Changing a nanobody against the ribonuclease P protein

The target is the ribonuclease P protein component from Eubacteriales: MKRFPSVKKSADYQRAYQRGKSRANACLAVYVFPNGMEGNRLGISCSKKIGNSVVRHSLARKLREIFRRNKNLKQGLDIIVVVRKASASADYRKIERAYLELCSRHHILEEEETDGAMAEF

The starting binder is a 116-residue nanobody (VHH): QVQLVESGGGLVQPGGRLRLSCAASGFTDDIFVMQWYRQSPGTERELVAAIYLSDGPTDYGDSVKGRFTISRDNAKTTVYLEMNSLKPEDTATYYCSARAGRRRYWGRGTQVTVSS

This is the structural model for those sequences.
Amino acid sequence: MKRFPSVKKSADYQRAYQRGKSRANACLAVYVFPNGMEGNRLGISCSKKIGNSVVRHSLARKLREIFRRNKNLKQGLDIIVVVRKASASADYRKIERAYLELCSRHHILEEEETDGAMAEF
Amino acid sequence: QVQLVESGGGLVQPGGRLRLSCAASGFTDDIFVMQWYRQSPGTERELVAAIYLSDGPTDYGDSVKGRFTISRDNAKTTVYLEMNSLKPEDTATYYCSARAGRRRYWGRGTQVTVSS
Repeated sequence: MKRFPSVKKSADYQRAYQRGKSRANACLAVYVFPNGMEGNRLGISCSKKIGNSVVRHSLARKLREIFRRNKNLKQGLDIIVVVRKASASADYRKIERAYLELCSRHHILEEEETDGAMAEF
Repeated sequence: QVQLVESGGGLVQPGGRLRLSCAASGFTDDIFVMQWYRQSPGTERELVAAIYLSDGPTDYGDSVKGRFTISRDNAKTTVYLEMNSLKPEDTATYYCSARAGRRRYWGRGTQVTVSS
């Protein structure tokens, strides 16, 4: 059984920061870079300035669940999420909305095949 | 029940102005982006403008940048498209779209015709 698809190497974070495209809102900054693989990987960067270890682990758990639940993305990407201060006091839904907005701005949200067309009635 | 209702389309002369409105109602998931698309006969539907509802950033298609402005009324989840300096190539059916949760929703469209 495979583990969560994470960006682990520091060099891969640096590659996304330096060469990837970025978009930000009050809660998050998201960097996107092609990884040459079949699937997406998530990297999370959460500074100690955001909060204590309990707060940071809670934010990381939320972001992993958000990534897991939102599989309708273009594939083959390293997605690095940098947590910003506003996330420290944000609930799950606010962080998820912030994430989806940035994915949409990056043009990586797939529309999915089920609801992409108008009804033909 | 989810609804997106467009209004404001019509016939205008080249160089004219129009303002489109799209009112959203009945959504159970949080809308995170509202968009305008357009389609002319024989072409693919294309993105015209988008507004992201958290912080309000906007994006535009290259052919309308500087001429069209998307905006919103937070109180009613209504978005507007202000269209200035209209050209014959802007003639199309304009559709409002919203994304909420994992789904995309479409309005019925409103016709804009730019002709002398």

The site centers on a helical face of the target bearing R93, E96, R97, L100, E101 and R105, and extends to N25 and the C-terminal stretch from L109 onward. Nanobody residues are numbered sequentially, not by an antibody scheme. All structures and binding effects here are computed, and only experiments could confirm them. Each mutant is made from, and compared with, the baseline, meaning the best design so far.

1. What happens with I31->T and S54->N? Binder I31, in CDR1, only grazes target R97, while S54, in CDR2, hydrogen-bonds to target E101 through backbone and side chain. The mutant comes out behind in the prediction, with no reliable pose, and the baseline stays. Asparagine may fit E101 less well than a small hydroxyl does, but either change could be responsible.

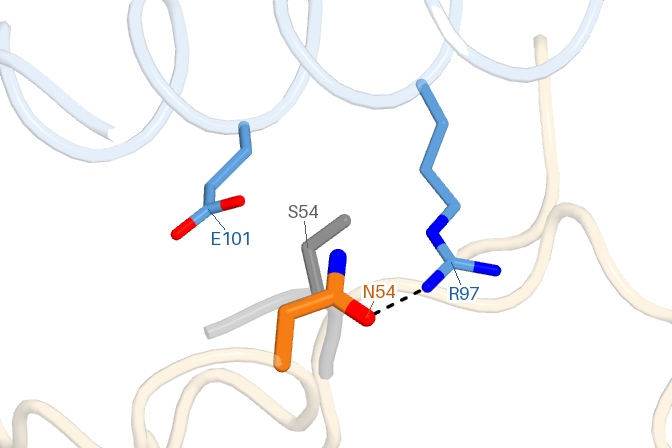
S54->N near target R97 and E101, with the old side chain gray, the new one orange and target residues blue. Each close-up shows one of several predicted models, with close polar atoms joined by dashes; a bond that most other predictions lack is treated as absent in the text.

2. How do S54->T and R102->Y fare? Binder S54 bonds to target E101, and R102, in CDR3, lightly brushes target R69 and N70. The pair is predicted to improve binding and becomes the baseline. T54 keeps the E101 bonds and adds contact with target N25. Y102 lies against target R69, N70, E96 and L100 and hydrogen-bonds to E96. The pose shifts, and binder R103 loses its salt bridge to target D115. The ring's broad contact is a plausible source of the gain, though it is not isolated.

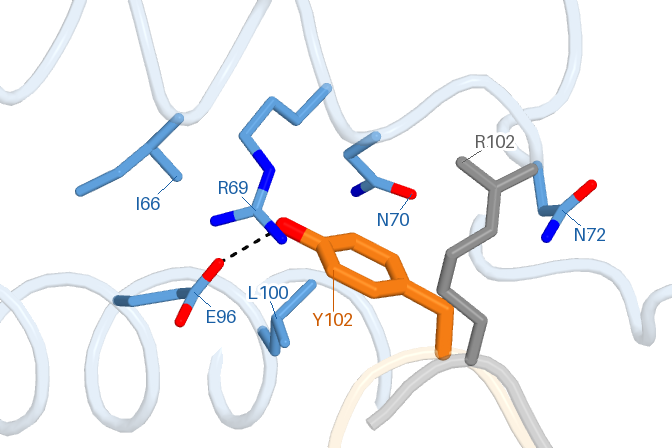
R102->Y among target R69, N70, E96 and L100.

3. What does Y52->L do? This CDR2 tyrosine rests against target E101, S104 and R105. The result is a large predicted loss, so Y52 stays. The mutant cannot be placed with confidence. Leucine is shorter and has neither ring nor hydroxyl, so it probably covers this polar stretch of helix poorly.

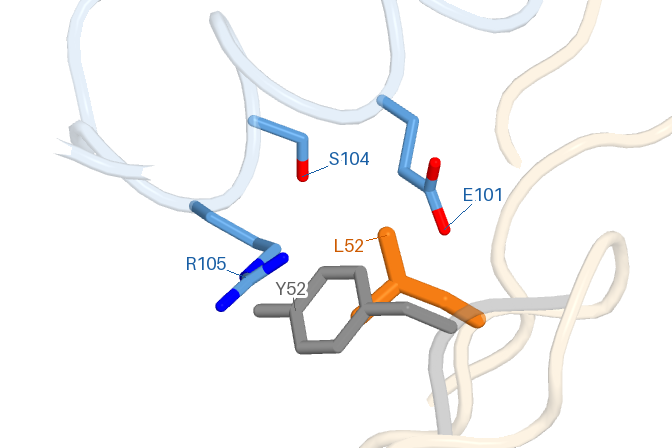
Y52->L beside target E101, S104 and R105.

4. Where do D30->T and R104->K leave the design? Binder D30, in CDR1, leans on target R97, and R104, in CDR3, forms a salt bridge with target E111. This mutant comes out ahead in the prediction, and both changes carry forward. T30 still meets R97, but K104 only skims target E112 and E113. The pose moves, and binder F32 loses touch with R97. These contacts do not explain the gain.

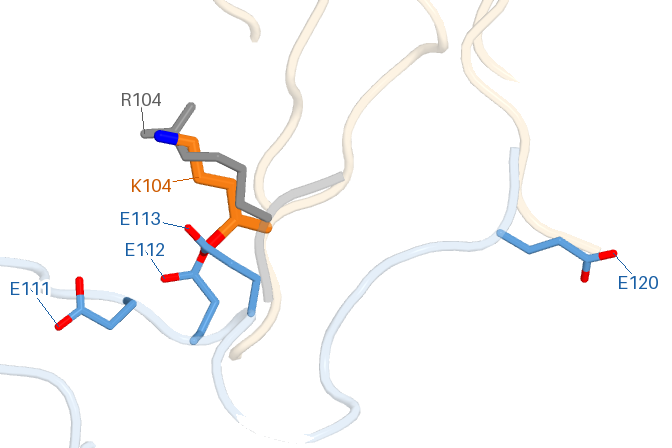
R104->K near target E111, E112, E113 and E120.

5. What follows from G101->H? The binder's G101, in CDR3, makes only faint contact with target L100. The change is predicted to impair binding severely and is dropped. No dependable pose emerges. Histidine may be too bulky here, or the loop may need a backbone shape that glycine adopts more easily.

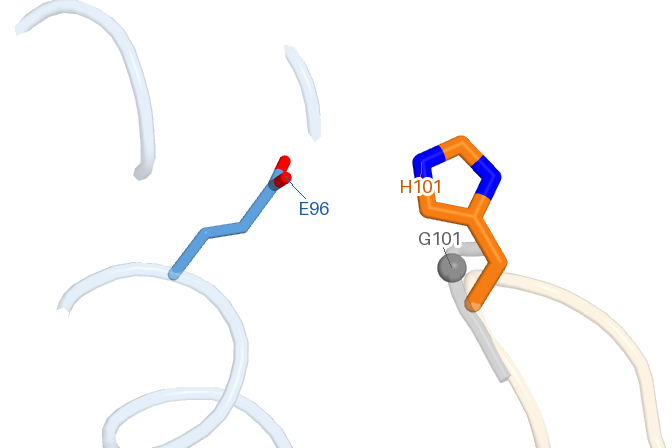
G101->H near target E96.

6. What is the effect of reversing a charge with D29->R? Binder D29, in CDR1, has a salt bridge to target R93. The change brings a predicted gain and joins the baseline. R29 lies along R93, despite their like charges, and forms a salt bridge with target E96. Arginine's reach to that acid, together with the added packing, probably outweighs the repulsion.

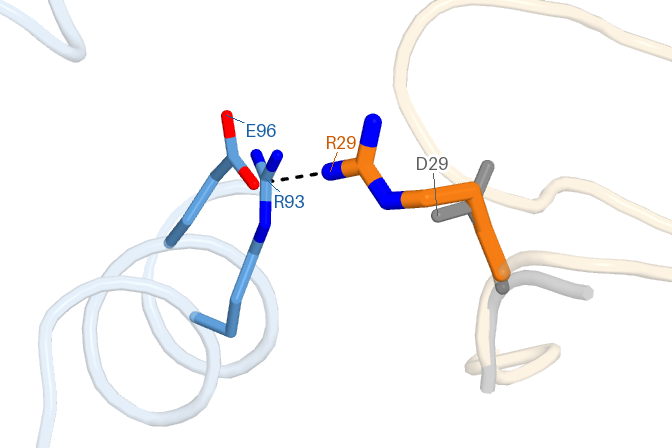
D29->R beside target R93 and E96.

7. How do F32->Y and Y102->R compare with the baseline? Binder F32, in CDR1, sits on target L100 and E101, while Y102 contacts target R69, N70, E96 and L100. Predicted binding is about the same, and neither change is kept. Y32 adds contact with target R97, whereas R102 touches N70 and brings positive charge close to R69. Binder R99 gains a salt bridge to target E111 as R29 loses its own to E96. The gains and losses may cancel.

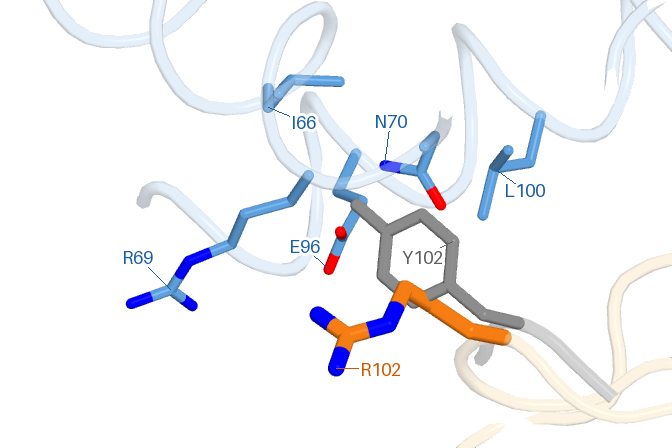
Y102->R among target R69, N70, E96 and L100.

8. What about Y102->L alone? The binder's tyrosine spans target R69, N70, E96 and L100, with a hydrogen bond to E96. The mutant falls far behind in the prediction, and Y102 remains. There is no trustworthy pose to inspect. Since arginine is tolerated without the E96 bond, losing that bond is unlikely to be the whole reason. This largely polar patch may prefer a long side chain with a polar tip.

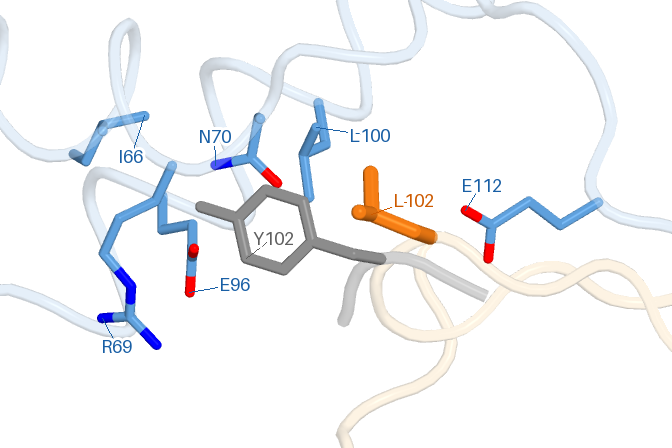
Y102->L near target R69, N70, E96 and L100.

9. How does the design respond to R29->S and D55->E? Binder R29 touches target R93 and pairs with E96. D55, in CDR2, meets target N25 and hydrogen-bonds to the backbone of A26. A large predicted loss follows, with no settled pose, and the baseline stands. Serine cannot replace the salt bridge, and glutamate may be too long for the backbone bond, but their effects cannot be separated.

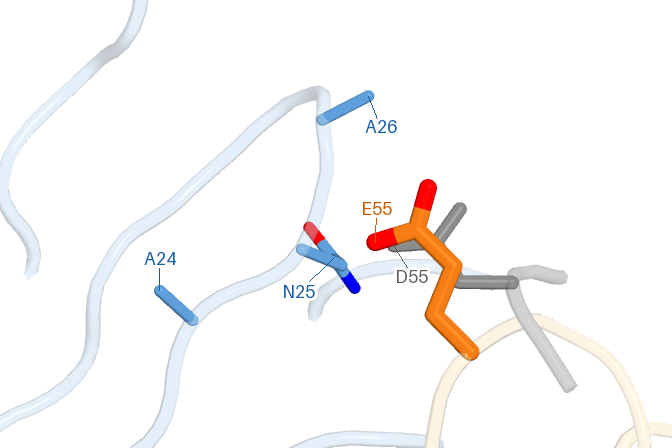
D55->E beside target A24, N25 and A26.

10. What comes of F32->Y with T54->S? Binder F32 lies on target L100 and E101, and T54 hydrogen-bonds to E101. The pair comes out ahead in the prediction and is adopted, restoring the original serine. Both new residues make the same contacts as the old ones, so the contacts offer no explanation, and neither change can take the credit alone.

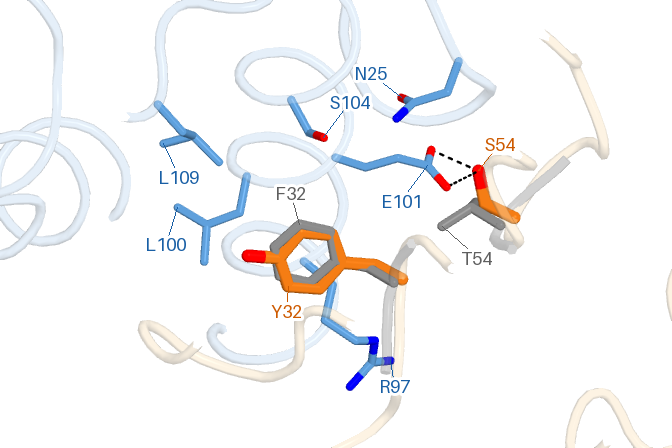
F32->Y and T54->S with target N25, R97, L100 and E101.

11. What do Y32->R and R99->N do together? Binder Y32 covers target L100 and E101, while R99, in CDR3, rests on target L109. They are predicted to impair binding greatly, and both are discarded. The mutant's placement is uncertain. Arginine could in principle pair with E101, but it may cover L100 less well than a ring and be repelled by target R97. The shorter asparagine at 99 could also contribute.

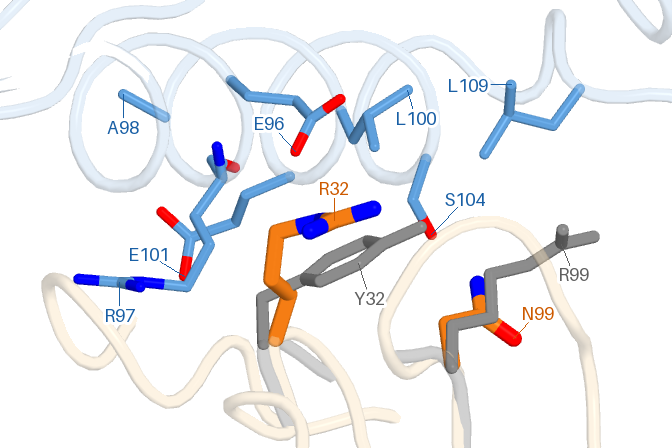
Y32->R and R99->N laid onto the earlier design's pose, near target R97, L100, E101 and L109.

12. How do L53->F and P57->V, both in CDR2, turn out? The backbone of binder L53 hydrogen-bonds to target E101, and P57 presses on target R105. The outcome is a predicted gain, and this mutant becomes the baseline. F53 and V57 preserve those contacts, while binder D55 gains a salt bridge to R105 and comes close to the like-charged E101. A small adjustment of the loop may be the reason, though it cannot be assigned to either change.

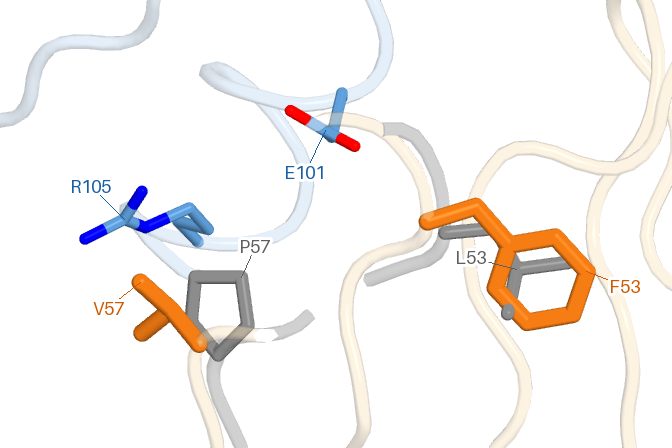
L53->F and P57->V beside target E101 and R105.

13. What happens with Y52->Q and Y102->N? Binder Y52 lies against target E101, S104 and R105, and Y102 against target R69, N70, E96 and L100. The mutant comes out far behind in the prediction and has no credible pose, so both tyrosines stay. Amides can hydrogen-bond, but they probably lack the reach and surface of the rings. Either change might be enough, since each position also fares badly with leucine alone.

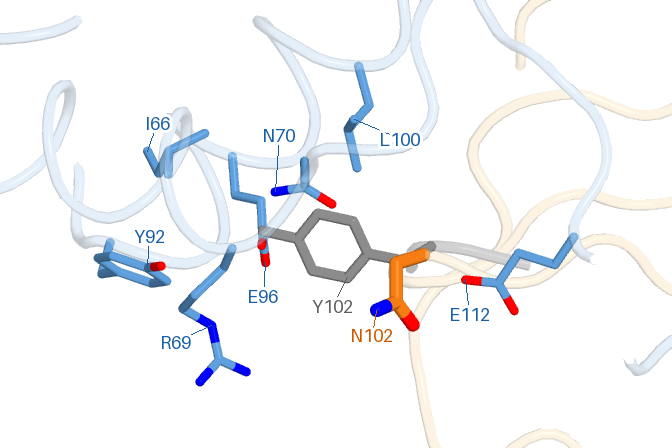
Y102->N near target R69, N70, E96 and L100.

14. What is the effect of removing hydroxyls through Y32->F and Y102->F? Binder Y32 contacts target L100 and E101, while Y102 rests on the R69 patch and hydrogen-bonds to target E96. The predicted loss is large, no pose is convincing, and the baseline holds. Earlier baselines carry F32, so suspicion falls on position 102, where phenylalanine, like leucine, has no polar tip. The pairing leaves this an inference.

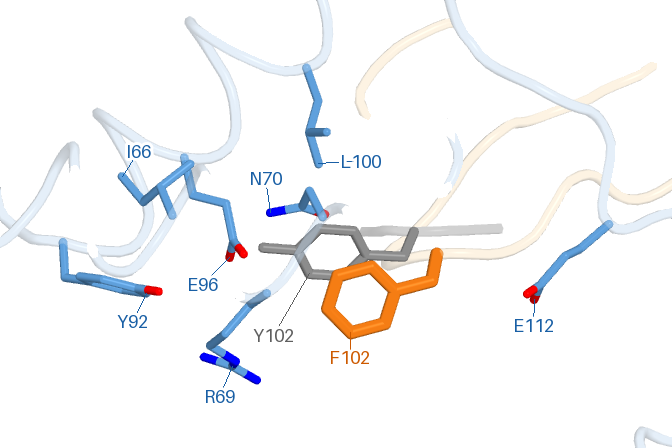
Y102->F near target R69, N70, E96 and L100.

15. What does R99->L do? The binder's R99 lies against target L109. The change is predicted to improve binding and is carried forward. L99 now rests on target F121, the last residue of the chain. Binder Y102 gains a backbone-to-backbone hydrogen bond with F121, binder R103 meets target M118, and binder V33 meets target E101. A nonpolar side chain suits the phenyl ring and may help the target's tail settle along CDR3.

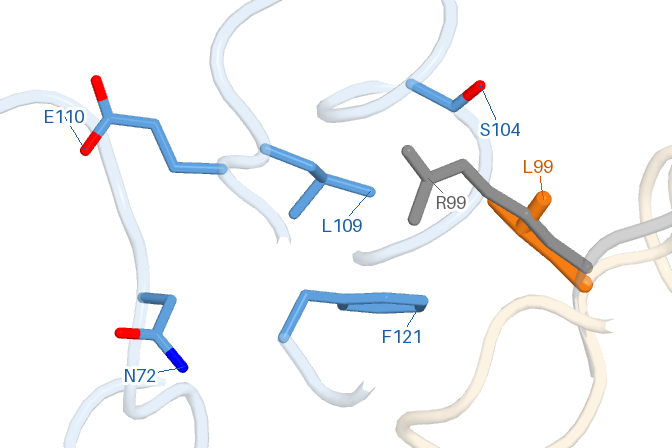
R99->L near target L109, E110 and F121.

16. How do R29->V and Y32->S fare? Binder R29 touches target R93 and forms a salt bridge with E96, and Y32 spreads over target R97, L100 and E101. This mutant lands far behind in the prediction and is not kept. Its pose is unresolved. The smaller side chains probably give up both the charge pair and the ring's coverage of the helix, in unknown shares.

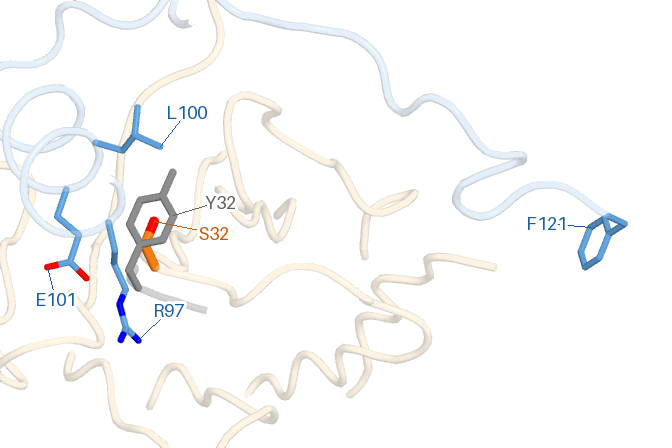
Y32->S near target R97, L100 and E101.

The best design overall is mutant 15, which comes out far ahead of the start in the prediction and has a confidently modelled interface. It carries D29->R, D30->T, F32->Y, L53->F, P57->V, R99->L, R102->Y and R104->K.

Its sequence is: QVQLVESGGGLVQPGGRLRLSCAASGFTRTIYVMQWYRQSPGTERELVAAIYFSDGVTDYGDSVKGRFTISRDNAKTTVYLEMNSLKPEDTATYYCSALAGYRKYWGRGTQVTVSS

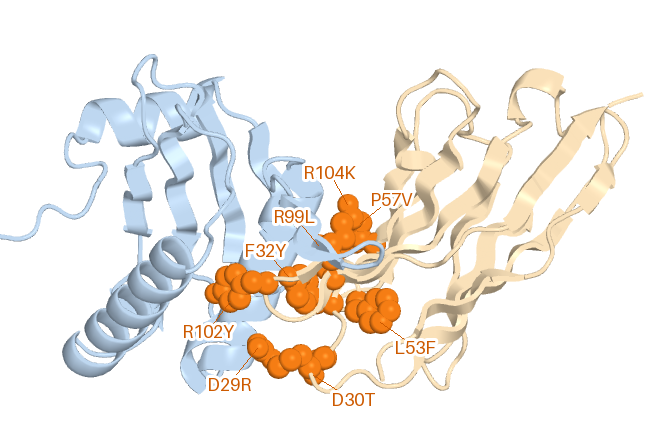
The whole final complex, with the target pale blue, the binder pale orange and side chains that differ from the start as orange spheres.

What does this target want from a binder? Along its helical face, the predictions favor aromatic cover: tyrosine or phenylalanine at binder position 32 over target L100 and E101, tyrosine at 52 against E101 and R105, and tyrosine at 102 across R69, N70, E96 and L100, where arginine is tolerated. They also favor arginine at 29 to reach target E96, and serine or threonine at 54, which joins the backbone of 53 in bonding to E101.

At the target's tail, the predictions favor leucine at binder position 99 against F121. In the final model, binder R103 and K104 pair with target E120 and E111, and the backbones of binder Y102, K104 and W106 bond to those of target F121, A119 and A117.

The clearest things to avoid, judging by the predictions, are leucine at binder position 52 or 102 and histidine in place of G101. Small side chains at 29, serine or arginine at 32, glutamine at 52, and asparagine or phenylalanine at 102 also look unfavorable, though that evidence comes only from paired changes.